Substitutions in a minibinder against an Aspergillus cyanovirin-N domain protein

The target is a cyanovirin-N domain-containing protein from Aspergillus, possibly a single domain of it. Its site is mostly strand, with some adjoining loop.

Target sequence: MALHKTCEHLQIIRRIDTTDLVADARNSSGRRIPNKIRLDDHIGAKDGRLVWGGQNFTHSAGQVFLEQTEHGAIMCAEMNKDGGSANRQELNLSDKIVNFDGQLRVV

The 68-residue starting binder: MTAKERLERVRDFLESVAGSLENEEQEKLYKQALYYYKFVDHMGGDPSEEDWKDLEEILERLKEALRQ

The two are predicted to dock like this:
């Protein structure tokens, strides 16, 4: 089930050196189940770009926020490159995070 | 101490400060702490060490913000 269409209170919580995605995910009986995903376990930074399958992207990130759209929950981040320049990166969290009967999973 | 007892202490703390929030930072941290509490409480069984660490970290940030 689509992340952005089946969750309430979907938000990013930025911590000191990690970033979590939290949401109340709807299950098949209509209950809303609280979920927390440590995004830094699944997303990294390579050459100033966000990449799925990496780790610890928050260590290279400035501002991070979530933009909810009809097509997905888009994480936007200002990414720092080695050498000091920053650039804006976007990653559609709905591409890899799926609601499996009230449990969010990275696929 | 049991997971239930730890969660009760966290709940009691959050209830004790709910009426003392004076600025947007405190309100934000309170709401975040409440969400992590809700997540850990929902686990029911034995929350992981990481889940406890996450809750405790946000609680410490809230406590620091309340000290100003």
């Amino acid at each position: 089930m689509a992340l952005h269409k089946t969750c309430e209170h979907l938000q990013i919580i930025r911590r000191i050196d990690t970033t979590d995605l939290v949401a109340d995910a709807r299950n098949s009986s209509g209950r809303r189940i609280p979920n927390k995903i440590r995004l830094d376990d699944h997303i990294g930074a390579k050459d100033g770009r966000l990449v799925w399958g990496g780790q610890n992207f928050t260590h290279s990130a400035g501002q991070v926020f979530l933009e909810q759209t009809e097509h997905g929950a888009i994480m936007c981040a200002e990414m720092n490159k080695d050498g000091g320049s920053a650039n804006r990166q976007e990653l559609n969290l709905s591409d890899k995070i799926v609601n499996f009967d009230g449990q969010l999973r990275v696929v | 101490m049991t997971a239930k007892e730890r969660l009760e202490r966290v709940r009691d703390f959050l209830e004790s400060v709910a009426g003392s929030l004076e600025n947007e930072e405190q309100e934000k941290l309170y709401k975040q702490a409440l969400y992590y509490y809700k997540f850990v409480d929902h686990m029911g069984g034995d929350p992981s060490e990481e889940d406890w660490k996450d809750l405790e970290e946000i609680l410490e940030r809230l406590k620091e913000a309340l000290r100003q």

The site spans the target's H9, Q11 to I16, D20, V22 to D24, I33 to K36, and R38, and the binder meets it with its second and third helices. All structures and binding effects here are computed predictions, not measurements. Each mutant is made from, and compared with, the best design so far, called the working design. Substituted residues are always the binder's, and the partners they touch are the target's.

1. E57, on helix 3, forms a salt bridge with R15. What verdict would you give E57Q? Neutral; predicted binding is flat, and the starting binder stays. Q57 hydrogen-bonds to R15, so a charge seems unnecessary here.

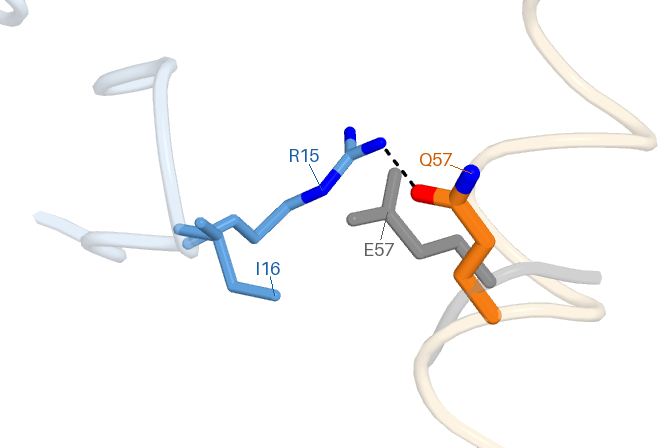
E57Q beside target R15 and I16, with the old side chain gray, the new one orange and target residues blue. These views use one predicted model apiece and draw its polar contacts as dashes; only those that persist from model to model count as bonds in the text.

2. On helix 3, E50 pairs with R38, D51 with K36, and D54 with R15, K36 and R38, close to acidic D20. How would you rate E50K/D51N/D54E? Very harmful, the prediction suggests. No reliable binding pose emerges. Reversing one charge, removing another and lengthening a third probably disrupts the salt-bridge network, though their shares cannot be separated.

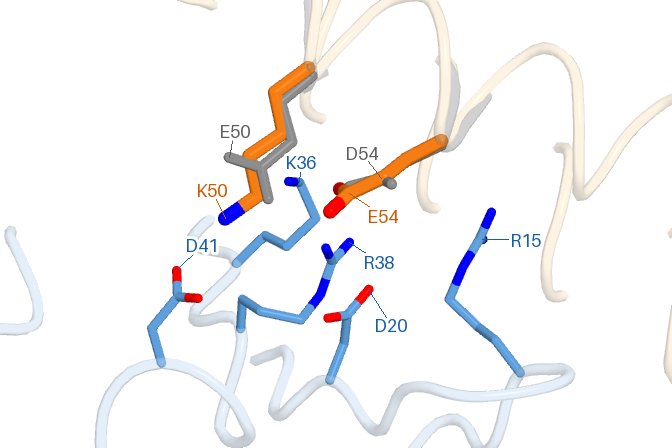
D54E and E50K, overlaid on the earlier pose, near target R15, K36 and R38.

3. On helix 2, Y35 rests on V22 and hydrogen-bonds to D24 and the A23 backbone, while H42 lies against I33 and P34. With Y35R/H42Y, does binding go down? No, it is predicted to hold steady, and neither substitution is kept. R35 touches H9 and V22 and forms a salt bridge with D24, perhaps compensating for the lost ring. Y42 keeps the histidine's partners, and the binder's Y36 adds packing against D20.

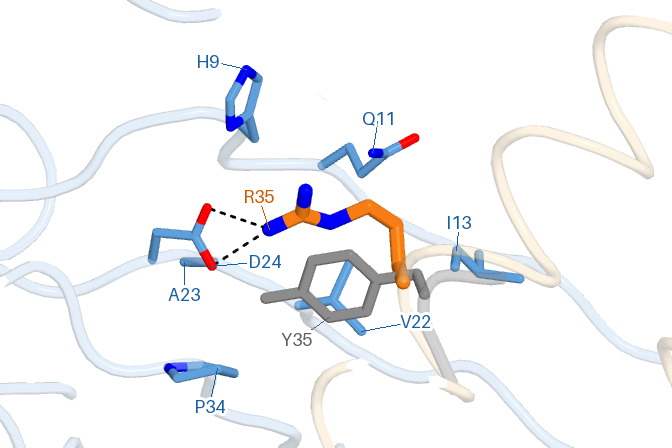
Y35R among target H9, V22, A23 and D24.

4. What is your verdict on Y35E, replacing that same tyrosine by V22, A23 and D24? Unfavourable; predicted binding goes down, and the binder's placement becomes uncertain. Glutamate probably covers V22 poorly and is repelled by D24.

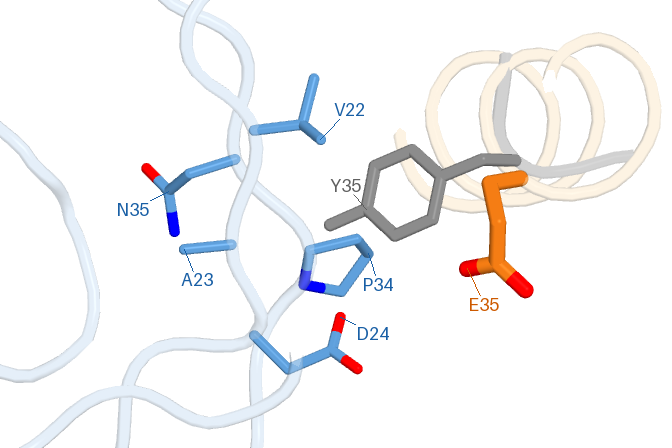
Y35E, overlaid on the earlier pose, near target V22, A23 and D24.

5. How does E57S rate, shortening the glutamate that pairs with R15? Most likely neutral for predicted binding, and it is not adopted. S57 makes no lasting contact, while the binder's Y36 gains a hydrogen bond to R15. This salt bridge again looks dispensable.

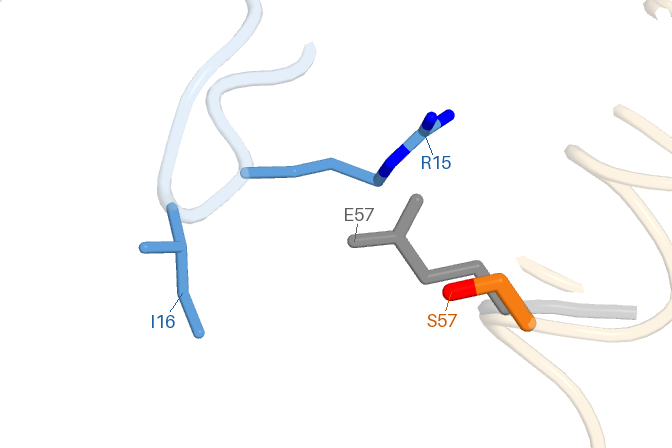
E57S beside target R15 and I16.

6. Y35 hydrogen-bonds to A23 and D24 and leans on V22. If you introduce Y35F, does binding drop? No, it is predicted to rise, and F35 enters the working design. The ring now lies against V22, A23, P34 and N35. This largely nonpolar patch apparently rewards packing more than the hydroxyl's hydrogen bonds.

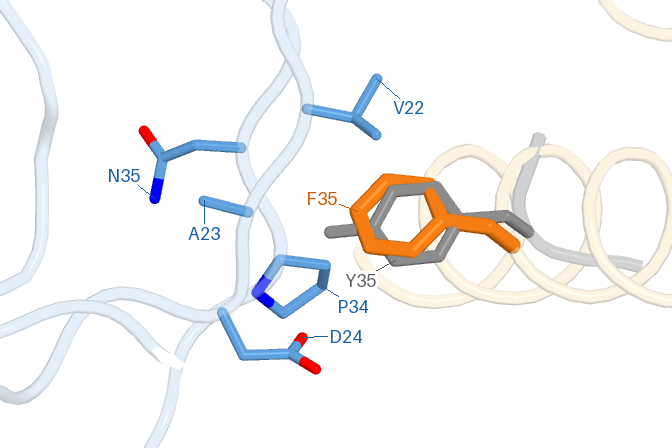
Y35F with target V22, A23, D24, P34 and N35.

7. H42 sits against I33 and P34. What verdict does H42Y alone earn? Neutral; computed binding barely moves, so histidine stays. Tyrosine touches the same pair, suggesting that either ring can cover it.

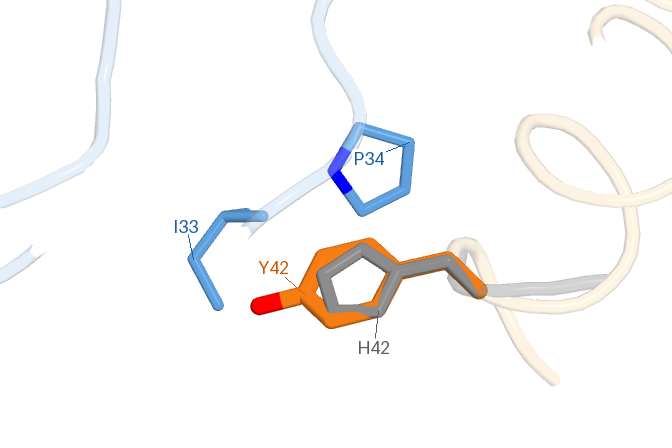
H42Y next to target I33 and P34.

8. F35 covers V22, A23, P34 and N35, H42 covers I33 and P34, and D54 bridges R15, K36 and R38. How would you rate F35L/H42W/D54Y? Severely harmful to predicted binding. The model cannot dock this mutant with confidence. Losing the central acid is a plausible cause, but the smaller leucine or bulkier tryptophan could also contribute.

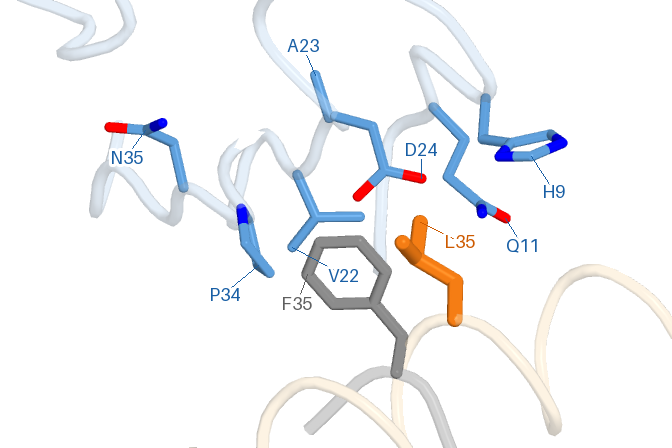
F35L near target V22, A23, P34 and N35.

9. Q32, on helix 2, rests against I13. Does Q32M lower binding? Yes, it drops in the prediction. M32 still touches I13, so the contacts offer no clear explanation. A greasier side chain beside an isoleucine is no guarantee of a gain.

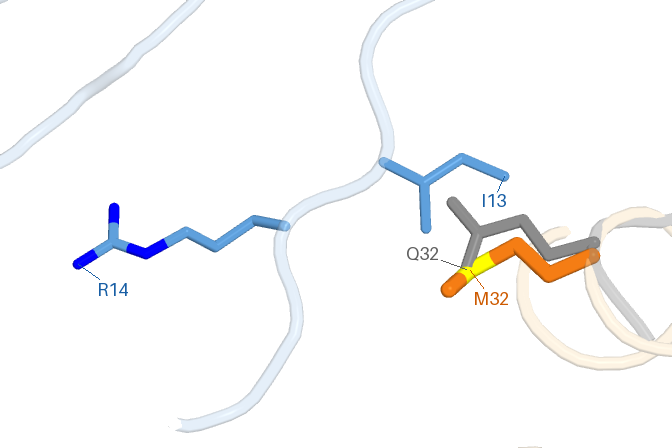
Q32M beside target I13 and R14.

10. K38, on helix 2, pairs with D24 and touches P34; H42 meets I33 and P34; E57 pairs with R15. What verdict would you give K38T/H42Q/E57M? Strongly unfavourable; predicted binding falls sharply, with no trustworthy pose. Position 57 has tolerated other changes, so suspicion falls on the lost lysine and ring, although neither loss is tested alone.

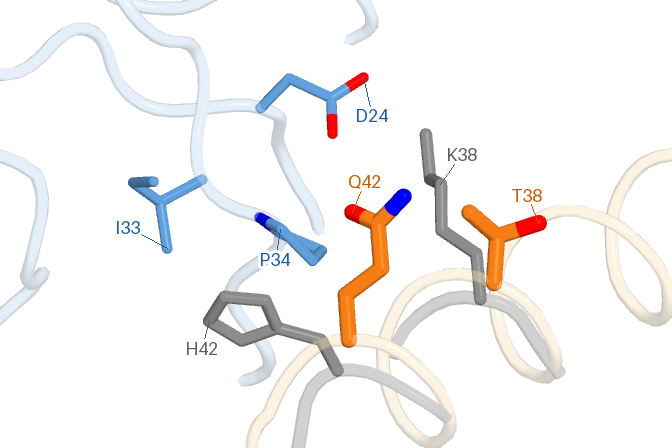
H42Q and K38T, overlaid on the earlier pose, near target D24, I33 and P34.

11. Y36, on helix 2, contacts I13 and K36 and hydrogen-bonds to D20, while E57 pairs with R15. How do you rate Y36L/E57Y? Beneficial, by the prediction, and both join the working design. L36 retains I13 and K36, and Y57 lies along R15 and I16. The binder's I58 now reaches I13, and its E50 no longer sits near the like charge of target D41. Broader nonpolar contact may explain the gain, which belongs to the pair.

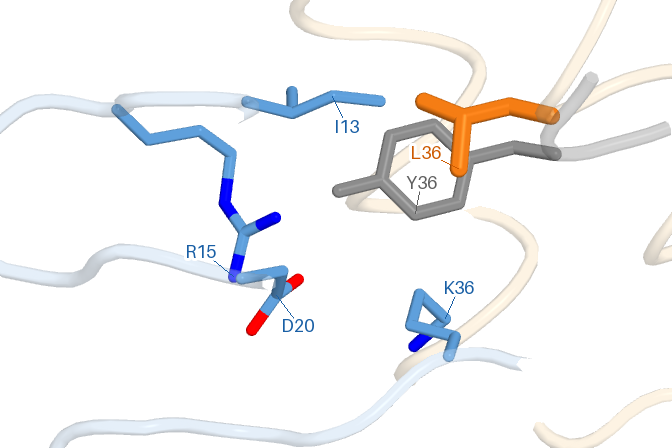
Y36L among target I13, R15, D20 and K36.

12. F39, on helix 2, lies across P34, N35 and K36, H42 meets I33 and P34, and loop residue D46 has no regular partner. With F39Y/H42Y/D46N, does binding go down? No, modelled binding goes up, and all three are carried forward. Both tyrosines keep their predecessors' partners and N46 stays free, so the contacts leave the gain unexplained. H42Y alone was neutral earlier, which hints at the other substitutions or the combination.

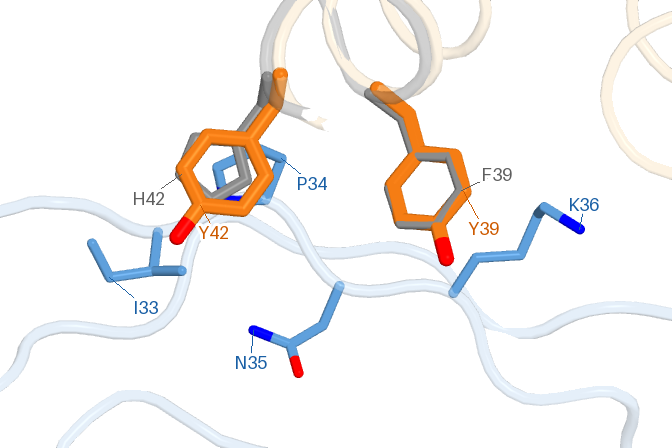
F39Y and H42Y with target I33, P34, N35 and K36.

13. F35 now rests on V22, A23 and P34. What is your verdict on F35I? Very unfavourable; predicted binding plunges. I35 keeps V22 and A23 but trades P34 for H9. The binder also loses its K38 salt bridge to D24 and its Y57 contact with I16. A short, branched side chain seems unable to stand in for the flat ring, even though both are hydrophobic.

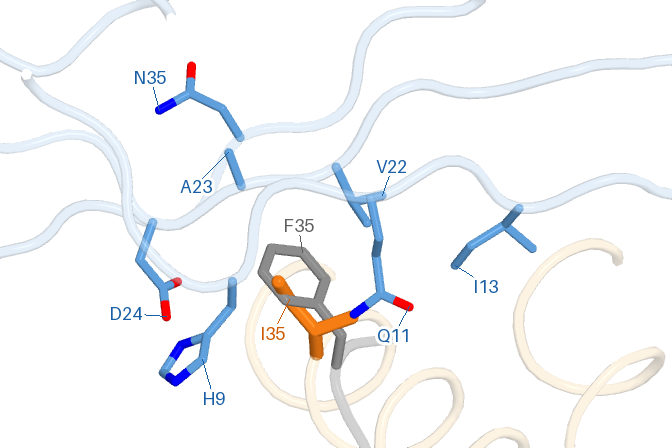
F35I near target H9, V22, A23 and D24.

14. Loop residue E22 has no consistent partner, L36 touches I13 and K36, and Y39 spans P34 to K36. How would you rate E22K/L36S/Y39F? Most likely harmful, as computed. K22 remains free and F39 keeps the same partners, but S36 only grazes I13 and R15. Lost leucine packing is the most visible suspect, though the other changes may matter.

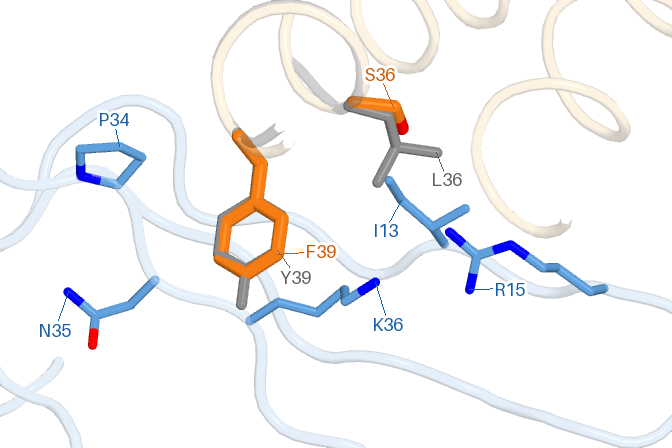
Y39F and L36S near target I13, R15, P34 and K36.

15. K31, on helix 2, only brushes Q11, while F35 covers V22, A23 and P34. Does K31M/F35N reduce binding? Yes, steeply in the prediction, and no dependable pose is found. A small polar amide at 35 probably leaves the patch poorly covered, in keeping with earlier results there, but K31M cannot be excluded.

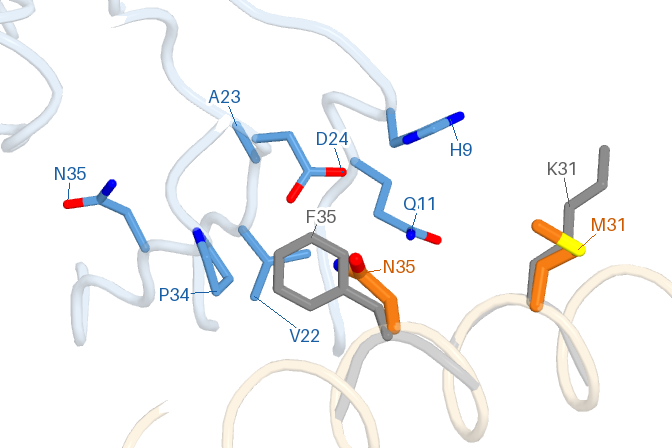
F35N and K31M, overlaid on the earlier pose, near target Q11, V22 and P34.

16. Y39 lies across P34, N35 and K36. What verdict does Y39G earn? Strongly unfavourable; expected binding drops far, and the complex has no well-defined arrangement. Glycine removes the whole side chain and also tends to weaken helices, so both effects may be at work.

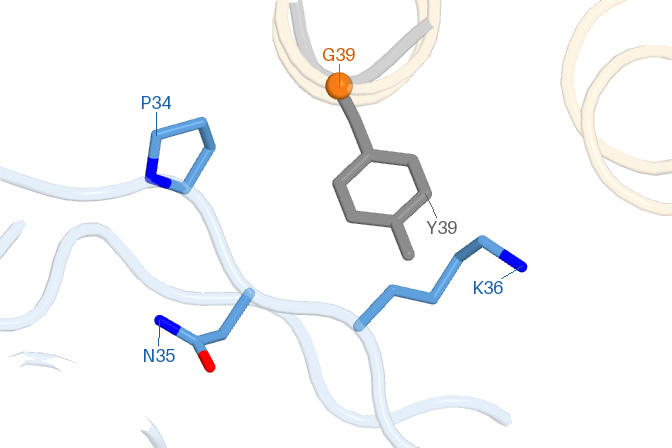
Y39G, overlaid on the earlier pose, beside target P34, N35 and K36.

17. P47, in the loop before helix 3, makes no sustained contact. How would you rate P47A? Beneficial for predicted binding, and it joins the working design. A47 has no regular partner either, so any effect is presumably indirect, perhaps a freer loop letting the helices settle.

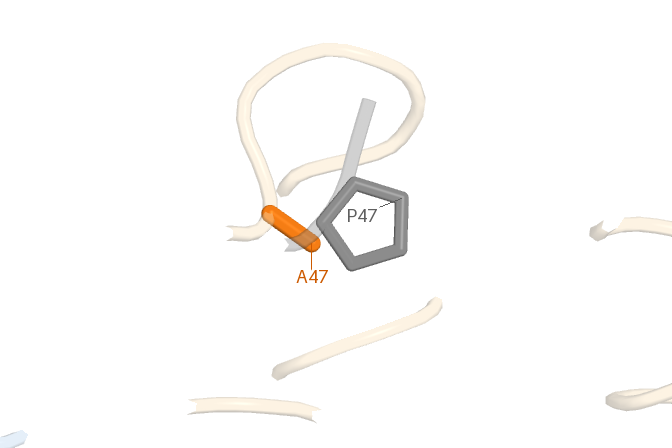
P47A, with no target residue close enough to draw.

18. K53, on helix 3, makes only glancing contact with R15. If you introduce K53A, does binding go down? No, computed binding holds steady, and lysine stays. Alanine touches R15 just as lightly, so this position seems peripheral.

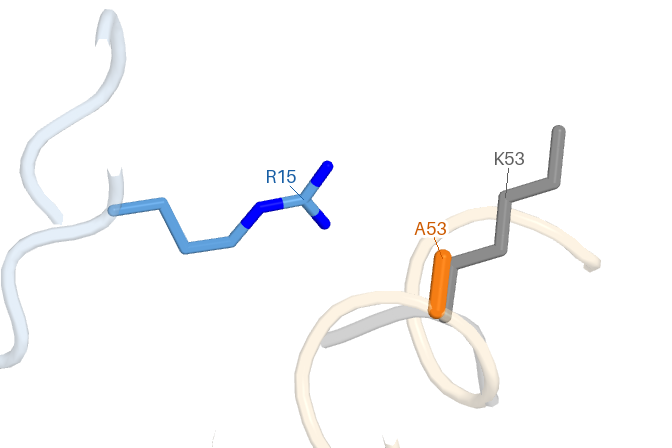
K53A beside target R15.

19. Q32 rests on I13 and now hydrogen-bonds to the I12 backbone, while L36 contacts I13 and K36. What verdict would you give Q32N/L36N? Very unfavourable; predicted binding falls a long way. N32 keeps I13 but loses the backbone bond, perhaps being too short. N36 swaps its packing for a hydrogen bond to R15. Either loss could matter.

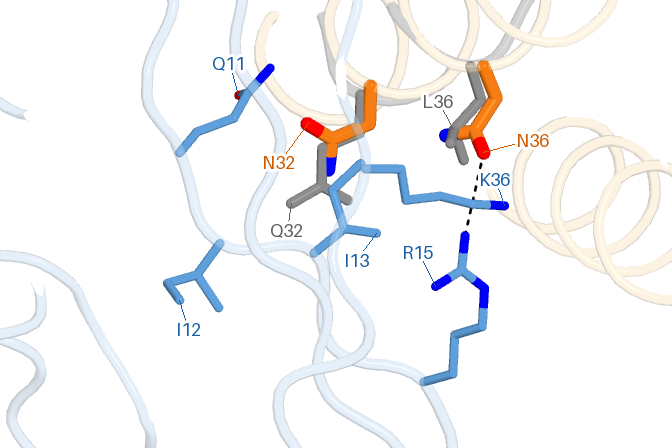
Q32N and L36N near target I12, I13, R15 and K36.

The best design overall is mutant 17, carrying Y35F/Y36L/F39Y/H42Y/D46N/P47A/E57Y. It is predicted to bind far better than the starting binder, with a confidently modelled interface.

Final sequence: MTAKERLERVRDFLESVAGSLENEEQEKLYKQALFLYKYVDYMGGNASEEDWKDLEYILERLKEALRQ

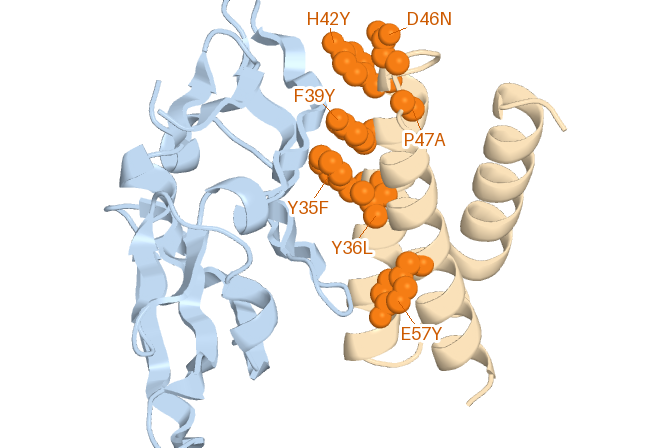
The final complex, with the target pale blue, the binder pale orange and side chains that differ from the start as orange spheres.

The predictions favor a binder whose helix 2 covers the target's exposed strands with rings and nonpolar side chains. Position 35 does best with phenylalanine over V22, A23 and P34. Position 39 suits an aromatic ring across P34 to K36, and 42 takes histidine or tyrosine against I33 and P34. Leucine at 36, supported by the binder's I58, covers I13, while glutamine at 32 reaches the I12 backbone.

Around this packing, the predictions favor complementary charge: K38 facing target D24, and the acids E50, D51 and D54 facing target R15, K36 and R38, although these are tested only in combinations. Position 57 is tolerant, with tyrosine against R15 and I16 in the best design, and alanine is preferred to proline at loop position 47.

They disfavor glutamate or isoleucine at 35, glycine at 39 and methionine at 32. Combinations that put a small polar residue at 35 or 36, or disturb the acidic cluster on helix 3, are also predicted to weaken binding.